The target is a thioesterase domain-containing protein from Bacteroidota.

Target sequence: MNIEELNNFCKDTLIGHLDIEFLEYGPDFVLARMPVDSKKIQPMGILHGGASLALAETVASVGSYFLVDPEKYAVMGMQVSGNHINPVTGGTVYARAELLHKGTMTHIWDVRIETEDKKPAALIRVTMAVVEKEKLRNK

Starting nanobody, numbered sequentially along the chain: EVQLVESGGGQVETGGSLRLSCQASGSTDDITVMAWFRQRPGKEREFVATIRVGDDSTTYGSSVKGRFTISRDNAKSTVYLQMNSLKPEDTAVYYCYAADNDDDSWGQGTQVTVSS

The two are predicted to dock like this:
């Protein structure tokens, strides 16, 4: 799945609803962007912290998905914890997930969210669970 | 526990082509991802291309997209990098990378030199 296919795969989901666009991925990173428009603003006029956490979990999930055999394993978010650094009132934010730890059943990602001019918006840690698909199908 | 050996590096003129190979040995059955990175003179190591073993999903760094192709031979546990339309900026040590669920491994690197 290349970048264009990945973006098409995500378009009719929460990811597409937030207008998240993947730009590049490799074996230890994912880069994406999200416009800060009225769908992402909280009532005081700044980027909603929850939108930032959704973006962070999204890029970490994609990173973990491409690290596993998708026929044998599923990935799902286990923990998302973040610090919101500078308020963002518009424009576009960029998220870069970098792999910190790859364990047998967990991946830990460090996600930095920045404005277009590289001002830090959030620093987020995501833990992804790696689960065997056969175990998910057991009743 | 996975060993990686690169080959196919060398000197080539601008506009030329090279094909790098990387053979994995050892505990190769659980490899999920193979990739190529490079380190240009005076620069940090940078991503070139990756391939996921299960479905051969591929992605490329922006500086090589359209010119380089990653592929693999599952029977030989080998990944390839076909490098076309080479430029002097492609001069670097090219490193093979492989990962399984537990660990990752790096090759020793192979030098590619593109002359004007």
């Amino acid at each position: 799945m290349n970048i264009e296919e990945l973006n098409n795969f995500c378009k009719d989901t929460l990811i597409g609803h937030l207008d998240i666009e993947f730009l590049e991925y490799g074996p230890d990173f994912v880069l994406a962007r999200m416009p800060v428009d009225s769908k992402k603003i909280q009532p005081m006029g700044i980027l909603h912290g929850g939108a930032s956490l959704a973006l962070a979990e999204t890029v970490a999930s994609v990173g973990s998905y491409f690290l596993v055999d998708p026929e044998k394993y599923a990935v799902m978010g286990m923990q998302v914890s973040g610090n919101h650094i500078n308020p963002v009132t518009g424009g576009t934010v960029y998220a870069r997930a970098e792999l910190l730890h790859k364990g047998t059943m967990t991946h830990i990602w460090d996600v930095r969210i920045e404005t277009e001019d590289k001002k830090p918006a959030a620093l987020i840690r995501v833990t992804m669970a790696v689960v065997e698909k056969e175990k998910l199908r057991n009743k | 526990e996975v060993q990686l050996v690169e080959s196919g590096g060398g000197q080539v003129e601008t506009g030329g082509s090279l094909r790098l190979s990387c053979q994995a040995s050892g505990s190769t059955d659980d490899i999920t991802v193979m990739a190529w990175f490079r380190q240009r003179p005076g620069k940090e190591r940078e991503f070139v291309a990756t391939i996921r073993v299960g479905d051969d999903s591929t992605t490329y760094g922006s500086s090589v997209k359209g010119r380089f192709t990653i592929s693999r031979d599952n029977a030989k546990s080998t990944v390839y990098l076909q490098m076309n339309s080479l430029k002097p900026e492609d001069t670097a040590v090219y490193y093979c990378y492989a990962a399984d669920n537990d660990d990752d491994s790096w090759g020793q690197g192979t030098q590619v030199t593109v002359s004007s």

All structures and effects on binding described here are computed, and none has been tested by experiment.

## Step 1: T58S

The binder's Thr58, in CDR2, only grazes the target's Met1, Asn2 and Tyr25. Predicted binding by the T58S variant surpasses that of the starting design, and it becomes the parent sequence. Serine is just as peripheral, but binder Phe47 gains contact with target Glu24 and Tyr25, and binder Thr50 with Tyr25. Removing the methyl group may let these neighbors settle against the target's strand.

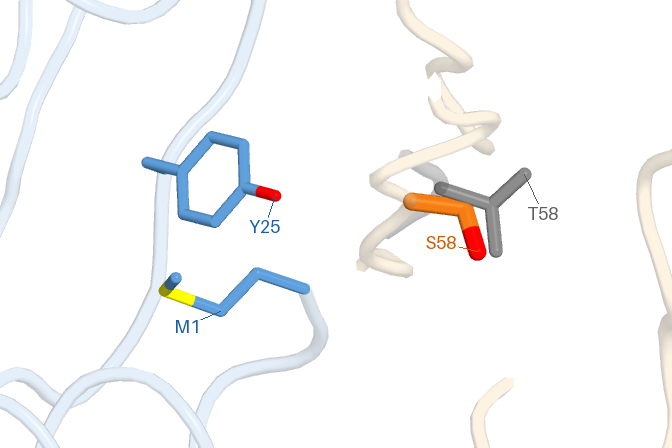
T58S beside target Met1 and Tyr25, with the old side chain gray, the new one orange and target residues blue. Only one of the repeated predictions is pictured each time, with dashes for its possible hydrogen bonds; the text goes by what most predictions agree on, which may be fewer bonds.

## Step 2: S57A

Ser57 in CDR2 hydrogen-bonds to the backbone of target Met1 and rests against Met1 and Phe66. Bearing the S57A substitution, the binder is predicted to bind less strongly, so the parent stands. Alanine merely brushes both residues, and the missing hydroxyl and its hydrogen bond probably explain the cost in this setting.

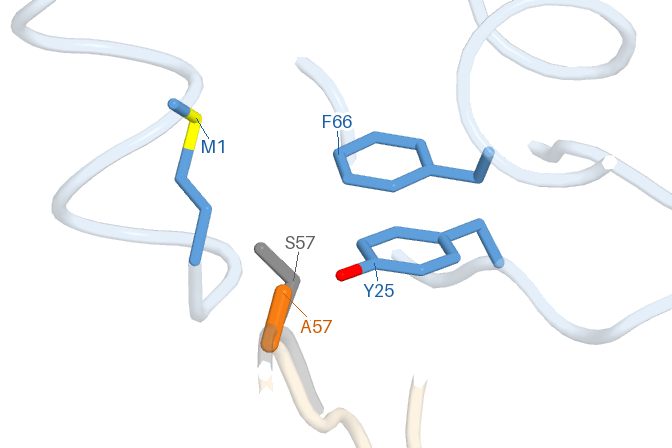
S57A with target Met1, Tyr25 and Phe66.

## Step 3: G54S/S57A

Gly54 in CDR2 has no consistent contact with the target, while Ser57 holds the Met1 backbone. Engineered into the parent sequence, G54S/S57A tightens predicted binding, and both mutations are carried forward.

Ser54 meets target Asp69, and Ala57 lies against Met1. Two hydrogen bonds disappear: one from binder Arg52 to target Tyr65, although its bond to the Tyr65 backbone remains, and one from binder Asn101 to target Tyr73. Since S57A alone is unfavorable, the gain appears to depend on Ser54, which may add contact while making the loop less flexible.

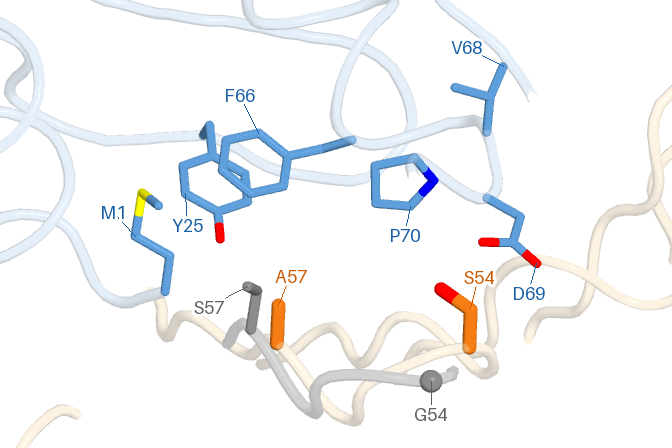
G54S/S57A with target Met1, Phe66, Asp69, Pro70 and nearby residues.

## Step 4: T50Y/R52V

In CDR2, Thr50 covers target Tyr25, Gly26 and Pro27. Arg52 hydrogen-bonds to the backbone of target Tyr65 and Val68 and lies along Phe66 and Pro70. Modeled binding by the T50Y/R52V variant falls far behind that of the parent, which is kept.

The variant cannot be placed reliably on the target. Valine cannot reproduce arginine's hydrogen bonds, and tyrosine may be too large for the space at position 50, but the pair does not separate these effects.

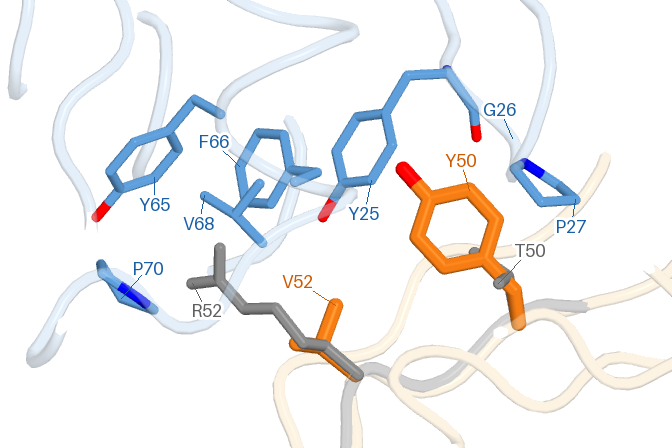
T50Y/R52V laid onto the parent's pose, near target Tyr25 to Pro27, Tyr65, Phe66, Val68 and Pro70.

## Step 5: V33F/S54A

Val33 in CDR1 makes a hydrophobic contact with target Leu67, and Ser54 touches target Asp69. With V33F/S54A, the binder is expected to bind much less strongly, and both mutations are dropped. No dependable binding mode emerges. The phenyl ring could crowd the helix carrying Leu67, and alanine removes a hydroxyl beside an acidic residue; either or both may be responsible.

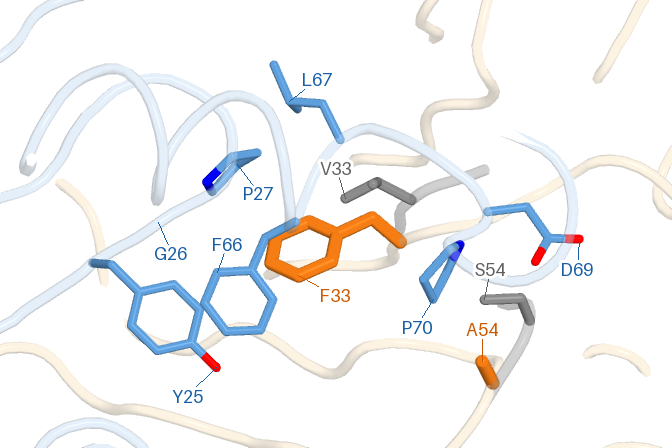
V33F/S54A with target Pro27, Phe66, Leu67, Asp69 and their neighbors.

## Step 6: A35G

Ala35 in CDR1 sets its methyl group against target Pro27. Introduced into the parent, A35G loosens predicted binding and is not retained.

Glycine loses that contact, and the binder's Val33, Phe47 and Thr50 lose theirs with target Leu67, Tyr25 and Gly26, respectively. Gains elsewhere, including a salt bridge from binder Asp104 to target Lys102, do not compensate. The methyl group probably fills a small gap at Pro27 and steadies the surrounding fit.

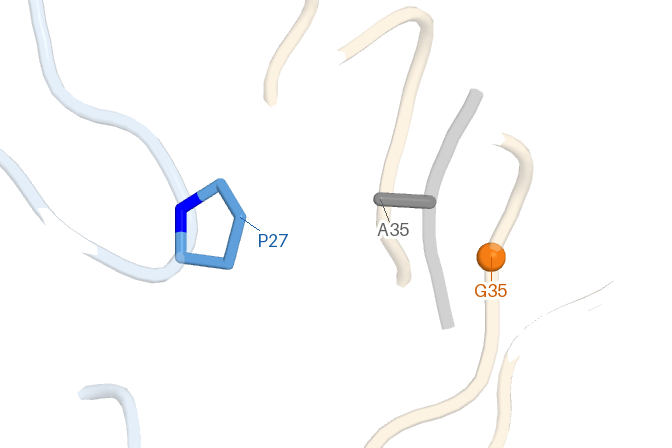
A35G beside target Pro27.

## Step 7: T32G/D103F

Thr32 in CDR1 hydrogen-bonds to the backbone of target Leu67, while Asp103 in CDR3 only skims target Lys102. Computed binding by the T32G/D103F variant trails that of the parent by a wide margin, so the parent is unchanged.

The variant's position on the target is uncertain. Glycine has no hydroxyl to offer, and phenylalanine puts a hydrophobic ring in an acidic loop near a lysine. Neither change can be blamed individually.

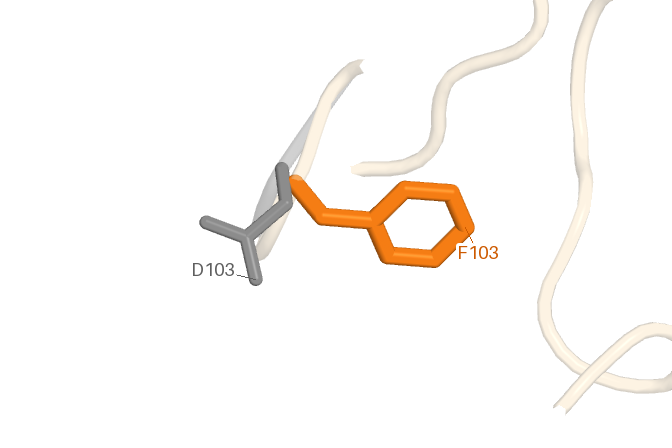
The D103F mutation laid onto the parent's pose, with no target residue close enough to be drawn.

## Step 8: T50V

Thr50 lies over target Tyr25, Gly26 and Pro27. Carrying T50V, the binder is predicted to bind with about the same strength, and the parent keeps threonine.

Valine retains Gly26 and Pro27 and trades Tyr25 for Phe66. Binder Val33 also reaches Phe66, while Ala35 loses Pro27. Threonine and valine have nearly the same shape, so a compact, branched side chain seems sufficient here, with or without a hydroxyl.

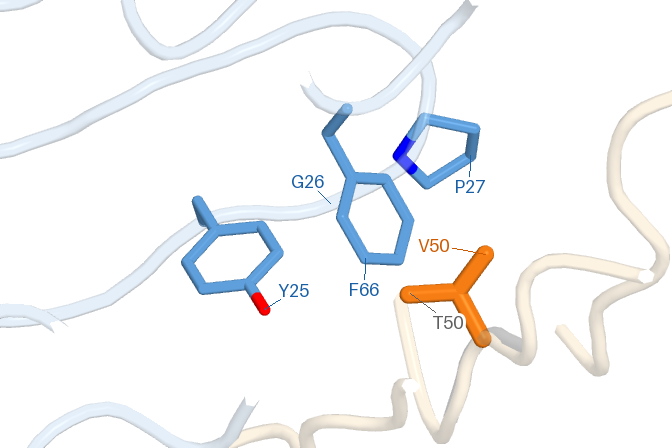
T50V with target Tyr25, Gly26, Pro27 and Phe66.

## Step 9: A99S/D100T

In CDR3, Ala99 makes only glancing contact with target Lys102, and Asp100 hydrogen-bonds to that lysine through its own backbone. Built into the parent, A99S/D100T tightens modeled binding, and the variant becomes the new parent sequence.

Ser99 adds a hydrogen bond to Lys102, and Thr100 keeps the backbone bond, which needs no acidic side chain. Binder Asp102 gains contact with target Gly103, while Thr50 loses Gly26. The added hydrogen bond is a plausible reason for the gain, although neither mutation is tested alone.

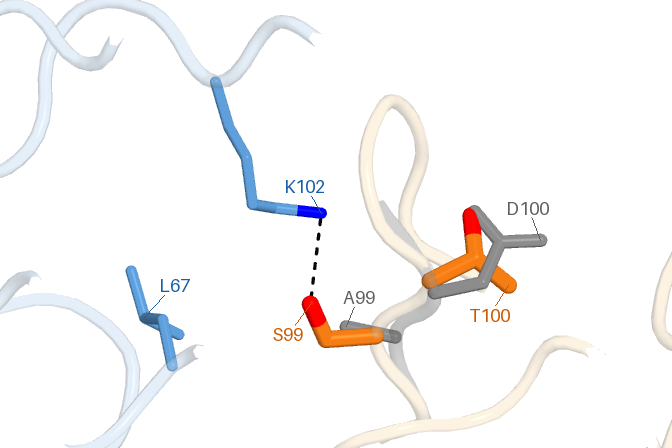
A99S/D100T with target Leu67 and Lys102.

## Step 10: D104Y

Asp104 in CDR3 lies at the edge of contact with target Lys102. Predicted binding by the D104Y variant trails that of the parent, and the mutation is set aside.

Tyrosine finds no lasting contact, and binder Asp103 loses its backbone hydrogen bond to Lys102. Binder Thr32 gains a bond to that lysine and Thr50 regains target Gly26, without making up the difference. The aspartate may help through long-range attraction to the lysine or by maintaining the loop's shape.

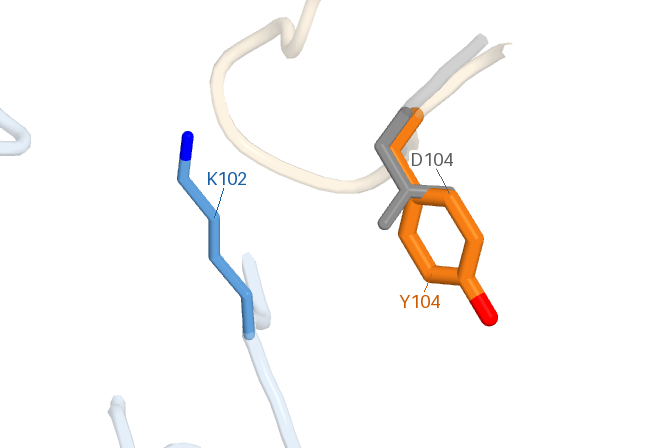
D104Y near target Lys102.

## Step 11: R52G

Arg52 bonds to the backbone of target Tyr65 and Val68 and contacts Phe66 and Pro70. Bearing the R52G substitution, the binder is predicted to bind far less strongly, so arginine stays.

No reliable complex is obtained, and this time a single mutation is responsible. Arginine can donate several hydrogen bonds to the carbonyls exposed at the end of a helix while its long stem covers nonpolar surface. Glycine supplies neither function, which likely explains the loss.

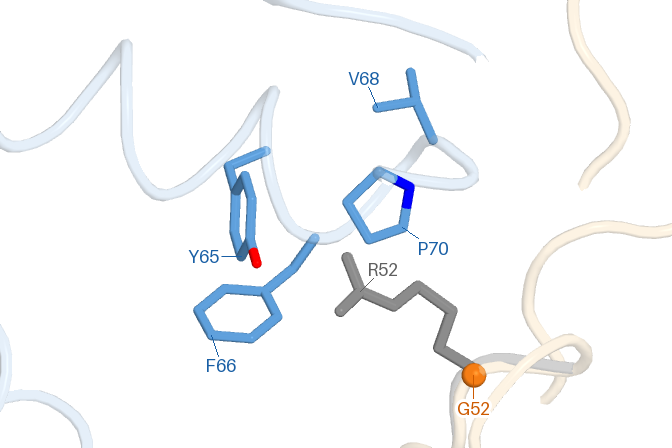
R52G laid onto the parent's pose, with target Tyr65, Phe66, Val68 and Pro70.

## Step 12: Y97W/S99R

In CDR3, Tyr97 rests against target Pro27 and Ser99 hydrogen-bonds to target Lys102. Engineered into the parent, Y97W/S99R greatly loosens predicted binding and is discarded.

Trp97 still meets Pro27, and Arg99 touches Lys102 without the hydrogen bond. The binder also loses contacts from Thr32 to target Leu67, Ala35 to Pro27 and Asp102 to Gly103, though Thr50 regains Gly26. Two bulkier residues may displace their neighbors, and arginine brings positive charge beside a lysine. Their separate contributions are unknown.

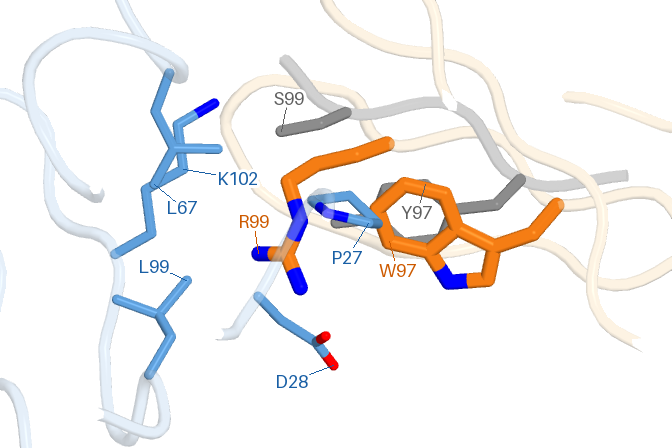
Y97W/S99R with target Pro27, Asp28, Leu67, Leu99 and Lys102.

## Step 13: T32W/V33E

Both CDR1 residues engage target Leu67, Thr32 by a hydrogen bond to its backbone and Val33 by nonpolar contact. Modeled binding by the T32W/V33E variant is far below that of the parent, which remains in place.

The variant settles into no convincing orientation. Tryptophan replaces a small hydroxyl-bearing side chain with a large ring, and glutamate presents a charge to a leucine. Both are plausible mismatches, but their effects cannot be told apart.

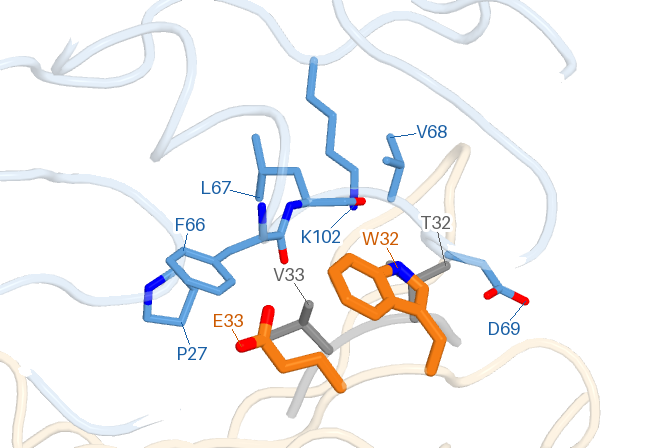
T32W/V33E with target Phe66, Leu67, Val68, Asp69 and other nearby residues.

## Step 14: R52Q

Arg52 spans the target's Tyr65 to Pro70 segment, holding the backbone at two points. With R52Q, the binder is expected to bind much less strongly, and arginine is again retained.

As with glycine, the complex cannot be modeled with confidence. Glutamine can donate hydrogen bonds but is shorter and uncharged. The site therefore seems to need arginine's reach, charge or arrangement of donors, beyond simple polarity.

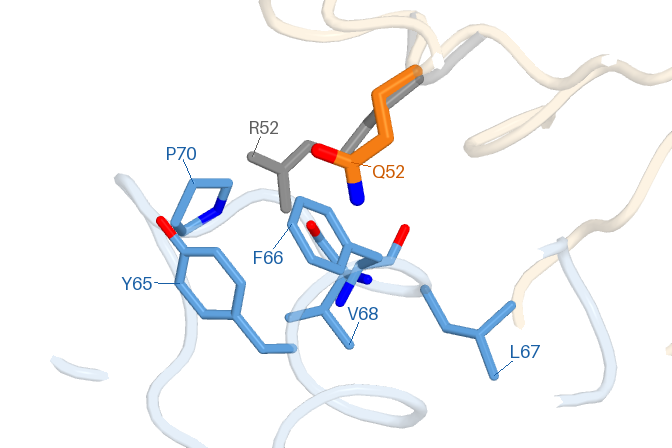
R52Q laid onto the parent's pose, with target Tyr65 to Val68 and Pro70.

## Step 15: D103N

In the current parent, Asp103 hydrogen-bonds through its backbone to target Lys102. The D103N mutation essentially preserves predicted binding and is not adopted. Asparagine makes the same backbone bond, suggesting that the negative charge is dispensable when size and polarity are conserved.

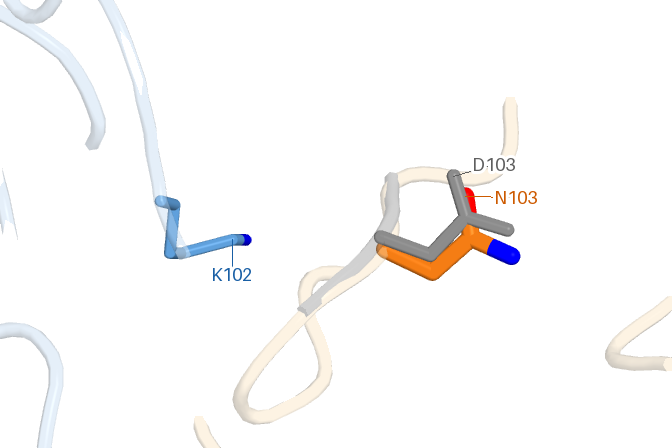
D103N beside target Lys102.

## Step 16: N101Q

Asn101 in CDR3 lightly touches target Tyr73, Lys102, Gly103 and Thr104. Computed binding by the N101Q variant resembles that of the parent, which is kept.

The longer glutamine contacts Tyr73 and Thr104, forming hydrogen bonds to Tyr73 and to the Thr104 backbone. These contacts do not explain the neutral outcome, though the cost of ordering and desolvating a flexible polar side chain may offset them.

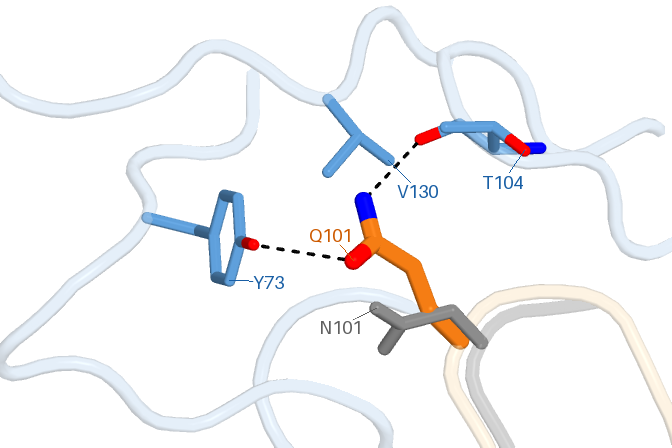
N101Q with target Tyr73, Thr104 and Val130.

## The resulting design

The best design carries G54S/S57A/T58S/A99S/D100T. It is predicted to bind far better than the starting nanobody, and its interface is modeled with confidence.

Final sequence: EVQLVESGGGQVETGGSLRLSCQASGSTDDITVMAWFRQRPGKEREFVATIRVSDDASTYGSSVKGRFTISRDNAKSTVYLQMNSLKPEDTAVYYCYASTNDDDSWGQGTQVTVSS

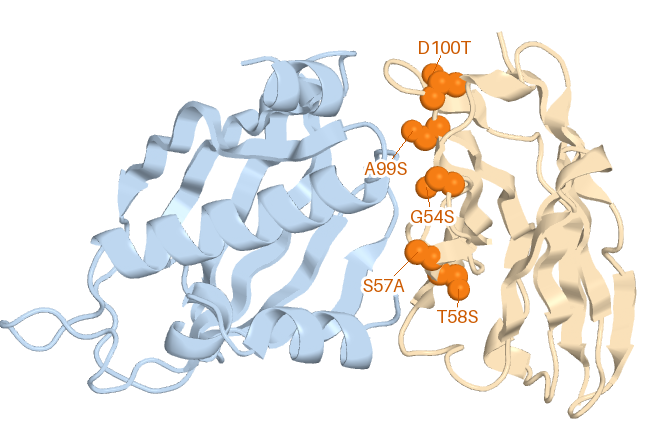
The final complex, with the target pale blue, the binder pale orange and side chains that differ from the start as orange spheres.

## What the target favors

Around target Tyr25 to Pro27, the predictions favor a close, largely nonpolar fit. The binder supplies Ala35, Tyr97, Thr59 and the framework residues Phe37 and Phe47, with either threonine or valine at position 50. Serine is preferred to threonine at neighboring position 58.

Along target Tyr65 to Pro70, the clearest requirement is the binder's Arg52, which neither glycine nor glutamine replaces. Ser54, in combination with Ala57, adds contact at target Asp69. The binder's small Thr32 and nonpolar Val33 hold Leu67, although their importance is inferred only from paired mutations.

At target Lys102, the predictions favor small polar CDR3 residues: Ser99 with Thr100, aspartate or asparagine at 103, and aspartate over tyrosine at 104. Binder position 101 accepts either asparagine or glutamine.

The models argue against removing Arg52 or the Ala35 methyl group, and suggest caution with charge beside target Leu67 or positive charge beside Lys102. Every variant that introduces a large aromatic residue has weaker predicted binding, though most also carry a second mutation. The favored changes are small ones that preserve the existing fit.